# Designing a nanobody against a Microbacterium NIPSNAP family protein

The starting design is a nanobody that lays its CDR3 loop across the helices and strands of its target, a NIPSNAP family protein from Microbacterium.

Target: MITVHLRYEIDPEQLDAFTEYGREWIRLVTKLGGTHHGYFLPSEGDSDEAFALFTFPSLAEYEAYRSASMVDPECLAAFELARRTRCIRRYERRFLTPLFS

Starting design: QVQLVESGGGLVQAGGSLRLSCAASGRTSSIDFMGWFRQAPGKEREFVAVVLWRSGTTDYAHSVKGRFTISRDNAKNTVYLQMNSLKPEDTAVYYCAVGDDPSFADENVYWGQGTQVTVSS

Modelled complex:
């Protein structure tokens, strides 16, 4: 199993757009074969930092998800939302071995 | 590291056409997409078009849809922007971009130097 950890630097004035982006990706990762563990939005402390975690059975299945997302109309609409609003300033992607038990 | 070189800009009358080119060099295996952005004086840089490198899927800003066509040549690591029916509002510096996520988060993109496009009325 492989878990994808995303750290986002976001525009705090675009938090509503980023929240919608996150809601879409919770659904879209699940649609495309992953398990989404949620988006984690700013609460106390830094107002421009957010996180997401999701898991696939293998790196090969993650790569299949990436390829599928680049042609799926709903995924492309979510990417367009982020481009149009500039809600994401940068992101960092890491691949982790999950320990669930 | 990727280096990007744009060409094909210039001065054109409204209704005219231009074709921009962007060649990628230096680089390695993980280019997932290439695209174009533009910036007019006093405005923020805005998305124009993208092509996903592996699938060939394209997407466009609403303001250019139907007038601009993005295409690629995998053998040359080159992306093209065919700009037809140009308007004075299309006047900007056009930047080529490459990255691994179609959201084009500003700091996750490698940028070219830009090429000036000027559309006279």
């Amino acid at each position: 199993m492989i878990t994808v950890h995303l750290r986002y630097e976001i525009d705090p004035e675009q938090l509503d757009a980023f929240t919608e982006y996150g809601r879409e990706w919770i659904r879209l990762v699940t649609k495309l074969g992953g398990t989404h563990h949620g988006y984690f939005l700013p609460s106390e402390g830094d107002s421009d930092e957010a996180f997401a975690l999701f898991t696939f059975p293998s790196l090969a299945e993650y790569e299949a998800y990436r390829s599928a997302s680049m042609v799926d109309p709903e995924c492309l609409a979510a990417f367009e939302l982020a481009r149009r609003t500039r809600c994401i300033r940068r992101y960092e992607r890491r691949f982790l071995t999950p320990l669930f038990s | 590291q990727v280096q990007l070189v744009e060409s094909g800009g210039g001065l054109v009358q409204a209704g005219g056409s231009l074709r921009l080119s962007c060649a990628a060099s230096g680089r390695t295996s993980s280019i997932d997409f290439m695209g174009w952005f533009r910036q007019a004086p006093g405005k923020e840089r805005e998305f124009v078009a993208v092509v996903l490198w592996r699938s060939g899927t394209t997407d466009y800003a609403h303001s250019v849809k139907g007038r601009f066509t993005i295409s690629r040549d995998n053998a040359k690591n080159t992306v093209y922007l065919q700009m037809n029916s140009l308007k004075p509002e299309d006047t900007a510096v056009y930047y080529c971009a490459v990255g691994d996520d179609p959201s084009f988060a500003d700091e996750n993109v490698y940028w070219g130097q830009g090429t000036q496009v000027t559309v006279s009325s």

Numbering is sequential along each chain, with no antibody scheme. Binder Asp59, Asp100, Asp101, Asp106 and Glu107 form salt bridges with an arginine-rich surface, while binder Leu52 and Pro102 rest on target Met70 and Phe79, respectively. Every structure and effect reported here comes from computation rather than measurement.

## Trial 1

Leucine 52 changes to tyrosine and threonine 57 to isoleucine, both in CDR2. Leu52 touches target Met70, while Thr57 grazes Met70, Val71 and Leu76.

Once these changes are introduced, the predicted interaction strengthens greatly, and both are kept. Tyr52 covers target Met70, Leu76 and Phe79 and hydrogen-bonds to Arg83, while Ile57 settles against Val71 and Leu76. Fuller burial of this hydrophobic patch probably helps, though neither change is tested alone.

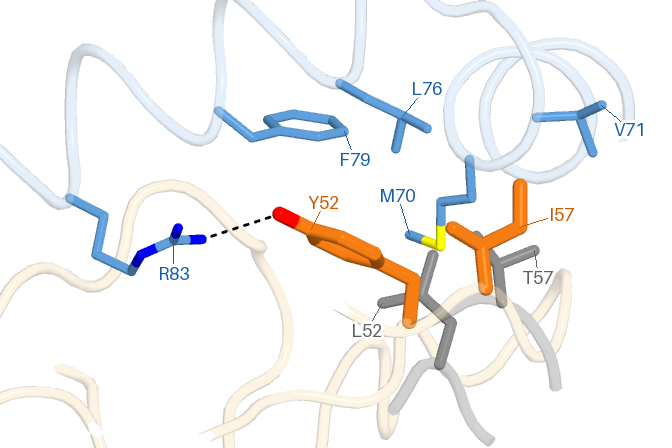
Leucine 52 to tyrosine and threonine 57 to isoleucine, with old side chains gray, new ones orange, and target Met70, Val71, Leu76, Phe79 and Arg83 blue. These views use one predicted model apiece and draw its polar contacts as dashes; the discussion ignores those that don't recur across predictions.

## Trial 2

In CDR3, serine 103 changes to phenylalanine and asparagine 108 to lysine. Ser103 sits loosely among target residues including Tyr21, Phe79 and Ala82. Asn108 touches target Arg90 and hydrogen-bonds to the Tyr91 backbone.

Compared with the best design so far, this binder shows a large loss of predicted affinity. No reliable pose emerges, but phenylalanine may be too bulky, and target arginines may repel lysine.

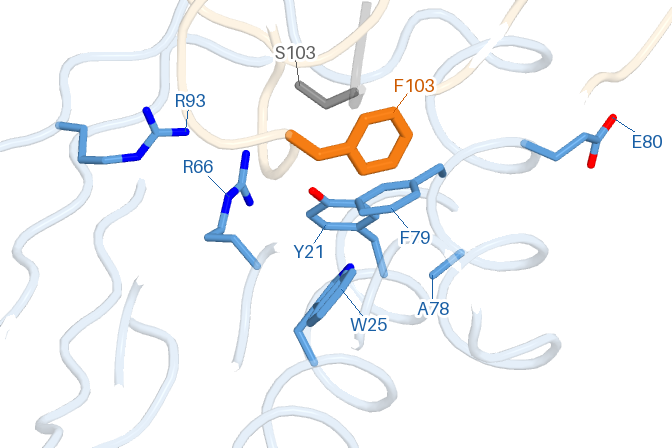
Serine 103 to phenylalanine, overlaid on the earlier pose near target Tyr21, Trp25 and Phe79.

## Trial 3

The same loosely held Ser103 and backbone-bonded Asn108 change again: serine 103 to threonine and asparagine 108 to aspartate.

This pair worsens modelled binding sharply. Thr103 meets target Phe79, but Asp108 makes no lasting contact, plausibly because aspartate lacks asparagine's hydrogen-bond donor.

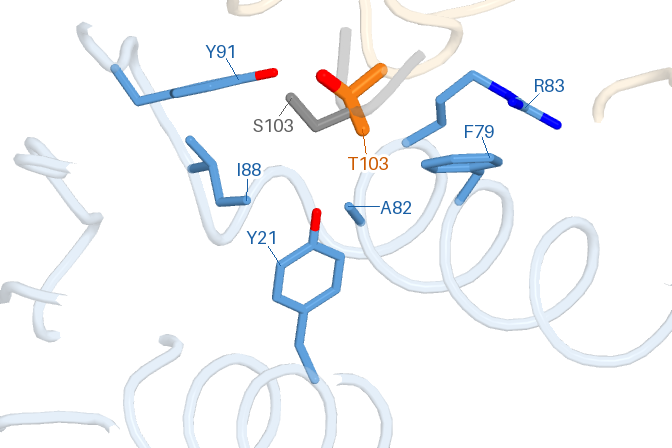
Serine 103 to threonine among target Tyr21, Phe79, Ala82 and Ile88.

## Trial 4

Phenylalanine 33 changes to alanine in CDR1, and serine 103 to threonine. Phe33 has no stable target contact, and Ser103 only brushes its pocket.

Against the target, the pair makes for a better predicted binder and is kept. Thr103 fits against target Phe79 and Ala82, binder Ala105 gains a backbone hydrogen bond to target Tyr91, and Ala33 remains unengaged. Threonine may fill the pocket better, which would implicate Asp108 in trial 3, although Ala33 could also help indirectly.

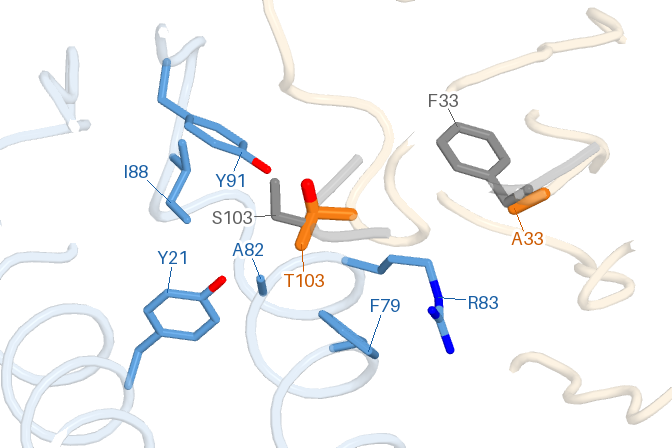
Serine 103 to threonine and phenylalanine 33 to alanine, with target Phe79, Ala82 and Tyr91.

## Trial 5

Aspartate 59 changes to asparagine in CDR2, and proline 102 to glutamine in CDR3. Asp59 forms a salt bridge with target Arg83. Pro102 bonds to that arginine through its backbone and touches target Met70 and Phe79.

With these changes, the binder is expected to bind far less tightly. Its placement is uncertain, but losing both a charge pair and proline's rigidity could be responsible.

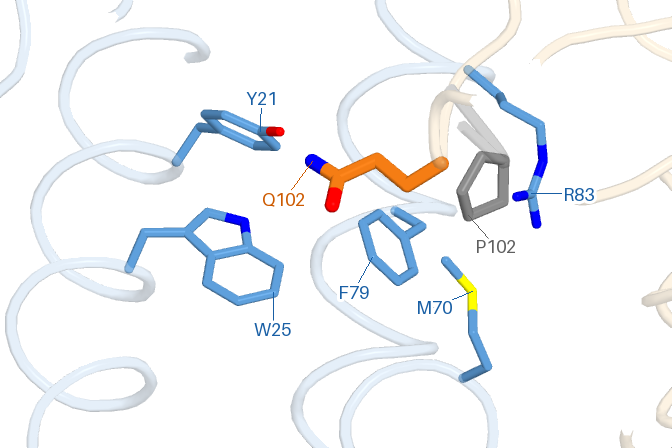
Proline 102 to glutamine, overlaid on the earlier pose near target Met70, Phe79 and Arg83.

## Trial 6

Tyrosine 52 changes to lysine and glutamate 107 to asparagine. Tyr52 covers the hydrophobic patch, while Glu107 in CDR3 now follows target Tyr91 to Arg93 and forms a salt bridge with Arg94.

The prediction classes this mutant as strongly affinity-reducing. There is no dependable pose, though lost aromatic packing and a more positive charge probably suit this surface poorly.

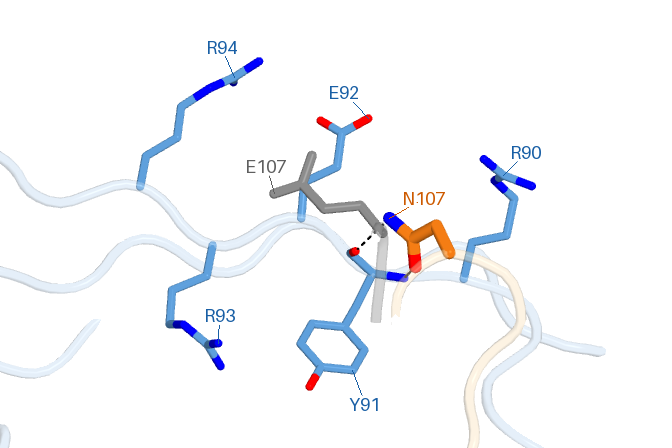
Glutamate 107 to asparagine beside target Arg90 through Arg94.

## Trial 7

Aspartate 32 changes to leucine in CDR1, and tyrosine 52 to tryptophan. Both old residues touch target Met70, and Tyr52 also reaches Leu76, Phe79 and Arg83.

Once the pair is introduced, the modelled interaction weakens greatly. Leu32 still meets target Met70, but Trp52 retains only Leu76. The larger ring seems unable to reproduce tyrosine's combination of packing and hydrogen bonding.

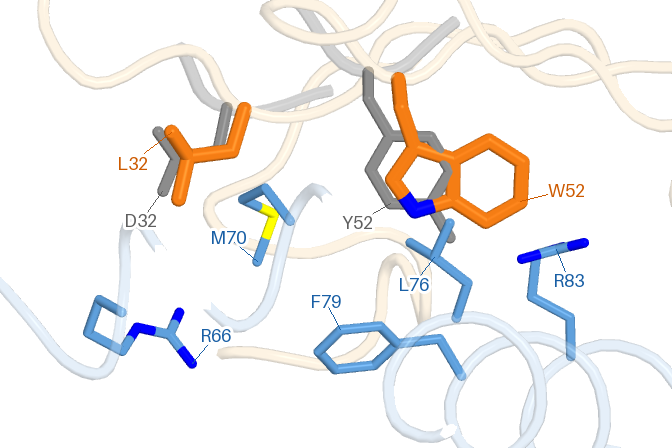
Tyrosine 52 to tryptophan and aspartate 32 to leucine, with target Met70, Leu76, Phe79 and Arg83.

## Trial 8

Aspartate 59 changes to tyrosine and aspartate 106 to phenylalanine. Asp59 pairs with target Arg83, and Asp106 in CDR3 lies against target Tyr91.

Relative to the best design so far, predicted affinity falls steeply. Tyr59 touches target Glu80, Phe106 skims target Arg89, and binder Tyr52 loses most of its contacts. Removing two negative charges beside so many arginines is a likely cost.

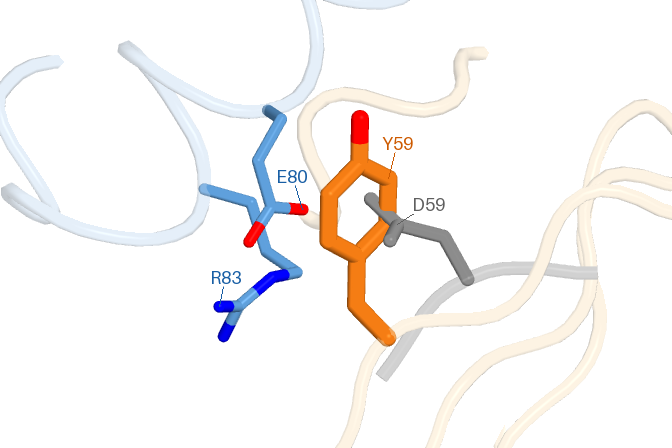
Aspartate 59 to tyrosine near target Glu80 and Arg83.

## Trial 9

Tyrosine 52 changes to tryptophan and proline 102 to glutamine. Both old residues contact target Met70, Phe79 and Arg83.

This combination greatly worsens computed binding. Trp52 lacks tyrosine's contacts with target Leu76 and Arg83, and Gln102 leaves target Met70. Binder Ala105 also loses its backbone bond, suggesting that the loop shifts without proline.

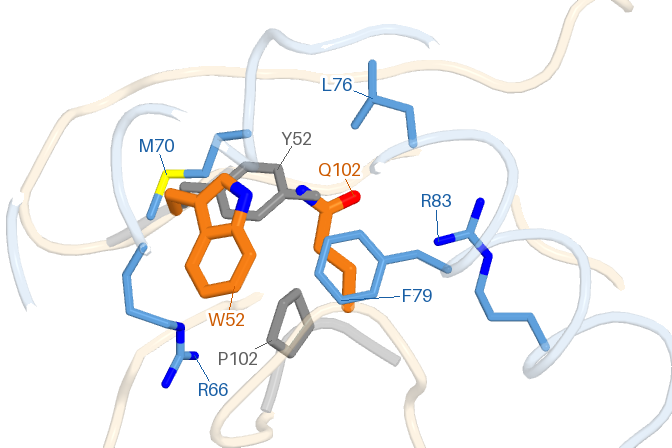
Tyrosine 52 to tryptophan and proline 102 to glutamine near target Met70, Phe79 and Arg83, with the old binder overlaid on the new pose.

## Trial 10

In CDR3, aspartate 100 changes to glycine and alanine 105 to serine. Asp100's backbone bonds to target Arg66, while Ala105 nestles against target Ile88 and Tyr91.

The changes make for a much worse predicted binder. Gly100 only grazes target Ser67, and Ser105 holds no stable contact. Glycine may loosen the loop, and serine may be too polar for its hydrophobic neighbours.

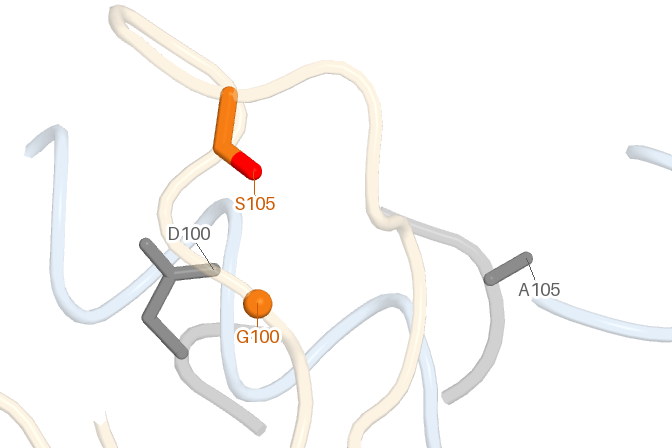
Alanine 105 to serine and aspartate 100 to glycine, with the old binder overlaid on the new pose and no target residue close enough to draw.

## Trial 11

Aspartate 101 and alanine 105 each change to tyrosine. Asp101 bridges target Arg66 and Arg93, and both old residues touch and hydrogen-bond to target Tyr91.

With both tyrosines, the binder is expected to bind much more weakly. No trustworthy pose results, but lost salt bridges and crowding at position 105 are plausible causes.

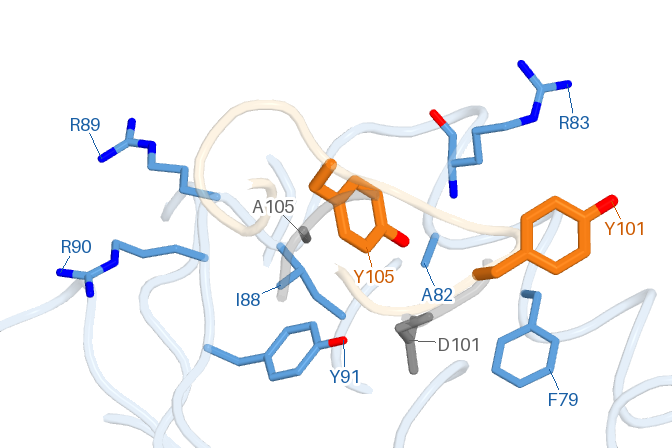
Alanine 105 and aspartate 101 to tyrosine, with target Phe79, Ile88 and Tyr91.

## Trial 12

Tyrosine 52 changes to isoleucine and proline 102 to phenylalanine, replacing two residues that share target Met70, Phe79 and Arg83.

This mutant is computed to be strongly affinity-reducing. Both new residues reach the hydrophobic patch, but Ile52 cannot hydrogen-bond through its side chain and binder Asp101 loses both salt bridges. Hydrophobic coverage alone appears insufficient.

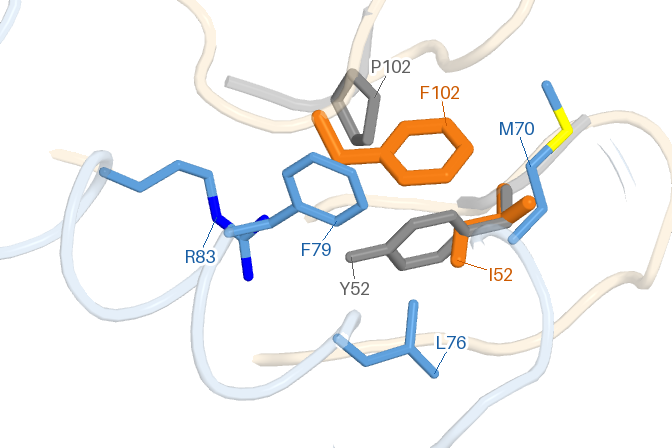
Proline 102 to phenylalanine and tyrosine 52 to isoleucine, with target Met70, Leu76, Phe79 and Arg83.

## Trial 13

Tyrosine 52 changes to lysine and aspartate 59 to valine. Both old side chains hold target Arg83.

Once these changes are made, the predicted interaction weakens severely. The binder adopts a different pose, with Lys52 pairing with target Glu63 and Val59 touching target Met70. The original pair probably helps set the binder's orientation.

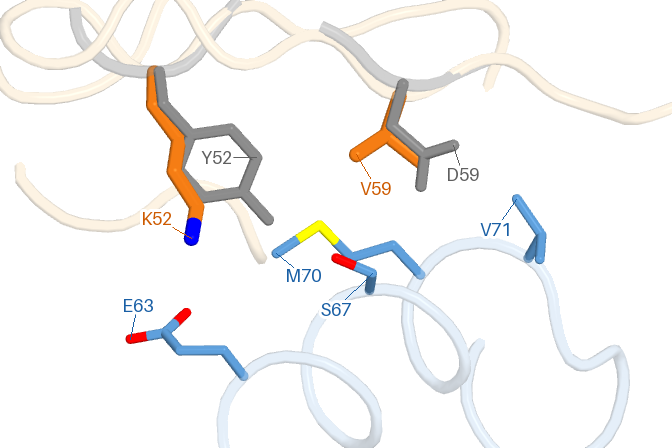
Tyrosine 52 to lysine and aspartate 59 to valine near target Glu63 and Met70, with the old binder overlaid on the new pose.

## Trial 14

Isoleucine 57 changes to alanine and phenylalanine 104 to glutamate. Ile57 covers target Val71 and Leu76, and Phe104 in CDR3 leans on target Arg83.

Compared with the best design so far, modelled affinity drops heavily. The pose is unresolved, but both changes remove hydrophobic surface, which an added negative charge apparently cannot offset.

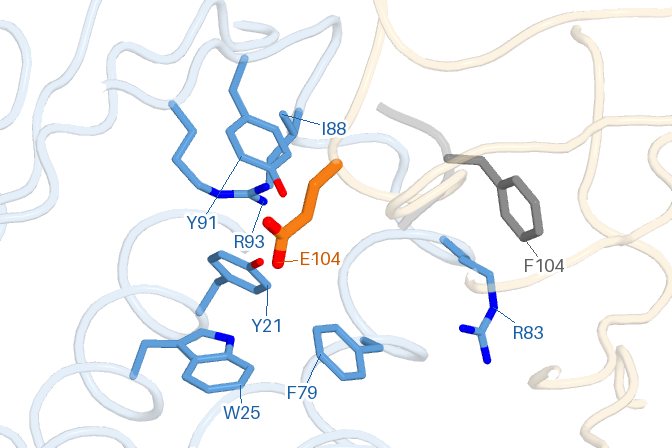
Phenylalanine 104 to glutamate, overlaid on the earlier pose near target Phe79, Arg83 and Tyr91.

## Trial 15

Arginine 54 changes to lysine in CDR2, and valine 109 to threonine in CDR3. Neither old residue consistently touches the target.

This pair improves predicted binding and is carried forward. Neither new residue makes a lasting target contact, so the contacts do not explain the gain.

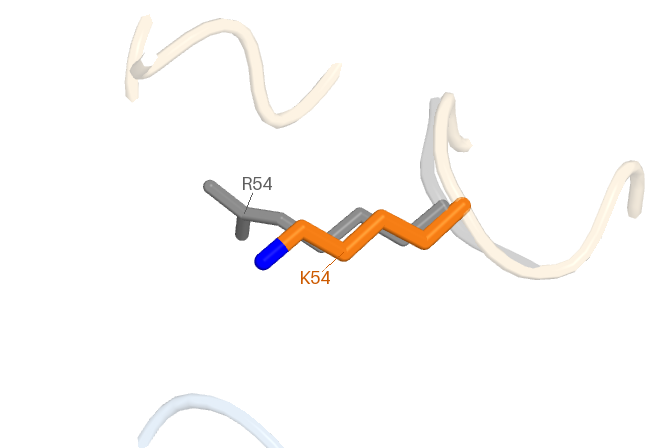
Arginine 54 to lysine, with no target residue near enough to draw.

## Trial 16

Valine 50 changes to alanine in CDR2, and proline 102 to serine. Val50 rests against target Arg83, and Pro102 against target Met70 and Phe79.

Together they make for a far poorer binder in the prediction. Ala50 loses its contact, and Ser102 keeps target Phe79 and Arg83 but not Met70. Reduced packing and a rearranged CDR3 probably both contribute.

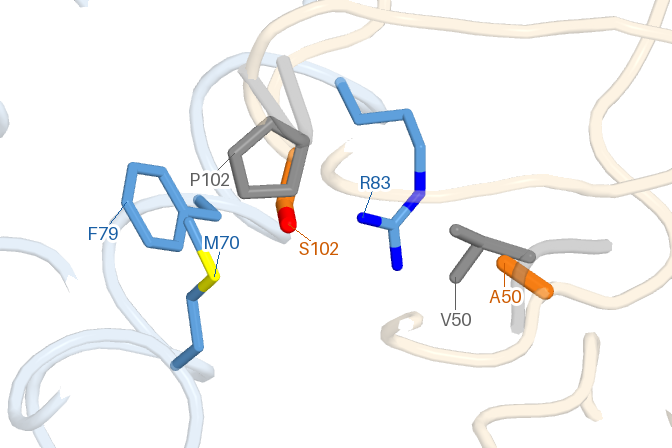
Proline 102 to serine and valine 50 to alanine, with target Met70, Phe79 and Arg83.

## Trial 17

Valine 50 changes to tyrosine and aspartate 59 to threonine. Both old residues engage target Arg83.

With these changes, the binder is expected to bind far less tightly. Both replacements merely brush that arginine, and binder Tyr52 loses its hydrogen bond to it. Added bulk and lost charge likely disturb the whole cluster.

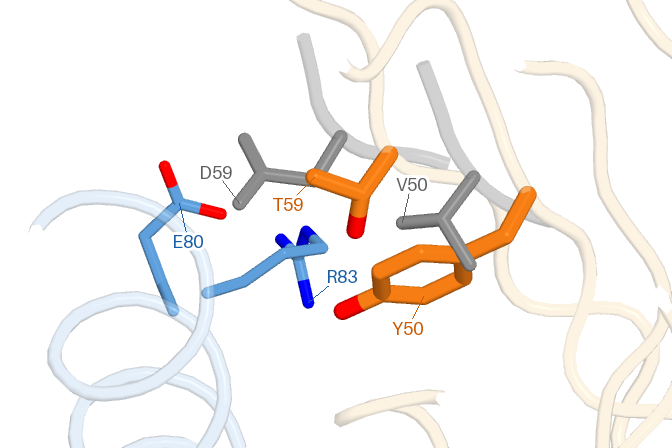
Aspartate 59 to threonine and valine 50 to tyrosine, near target Glu80 and Arg83.

## The final design

The best design overall combines the changes from trials 1, 4 and 15: Ala33, Tyr52, Lys54, Ile57, Thr103 and Thr109. It is predicted to bind far better than the start, with a confidently modelled interface.

Final design: QVQLVESGGGLVQAGGSLRLSCAASGRTSSIDAMGWFRQAPGKEREFVAVVYWKSGITDYAHSVKGRFTISRDNAKNTVYLQMNSLKPEDTAVYYCAVGDDPTFADENTYWGQGTQVTVSS

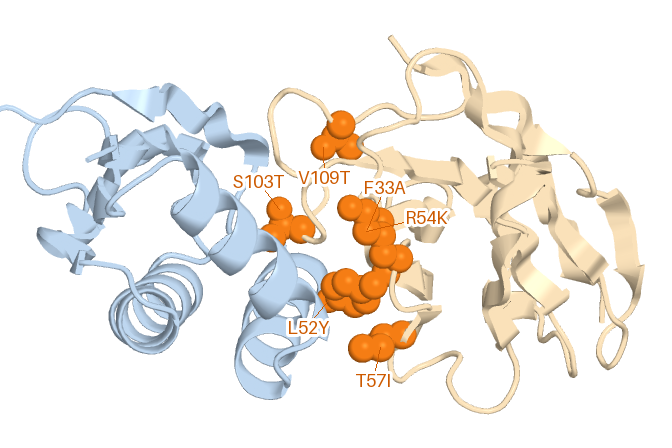
The final complex, with the target pale blue, the binder pale orange and the changed side chains as orange spheres.

## What this target wants

The predictions favor covering target Met70, Val71, Leu76 and Phe79 with a tyrosine at binder position 52 and a branched hydrophobic residue at 57. They also favor surrounding target Arg83 with the charge of binder Asp59, hydrogen bonds from Tyr52 and the Pro102 backbone, and packing from Val50 and Phe104.

In CDR3, they favor aspartate at 101 for target Arg66 and Arg93, proline at 102, a compact threonine at 103, alanine at 105, and acidic residues at 106 and 107 along the target strand.

Designs fare poorly in the predictions when they remove interface acids, replace Tyr52 or Pro102, or put large rings at binder positions 50, 103 or 105. Because every trial pairs two changes, these preferences for single positions remain inferences.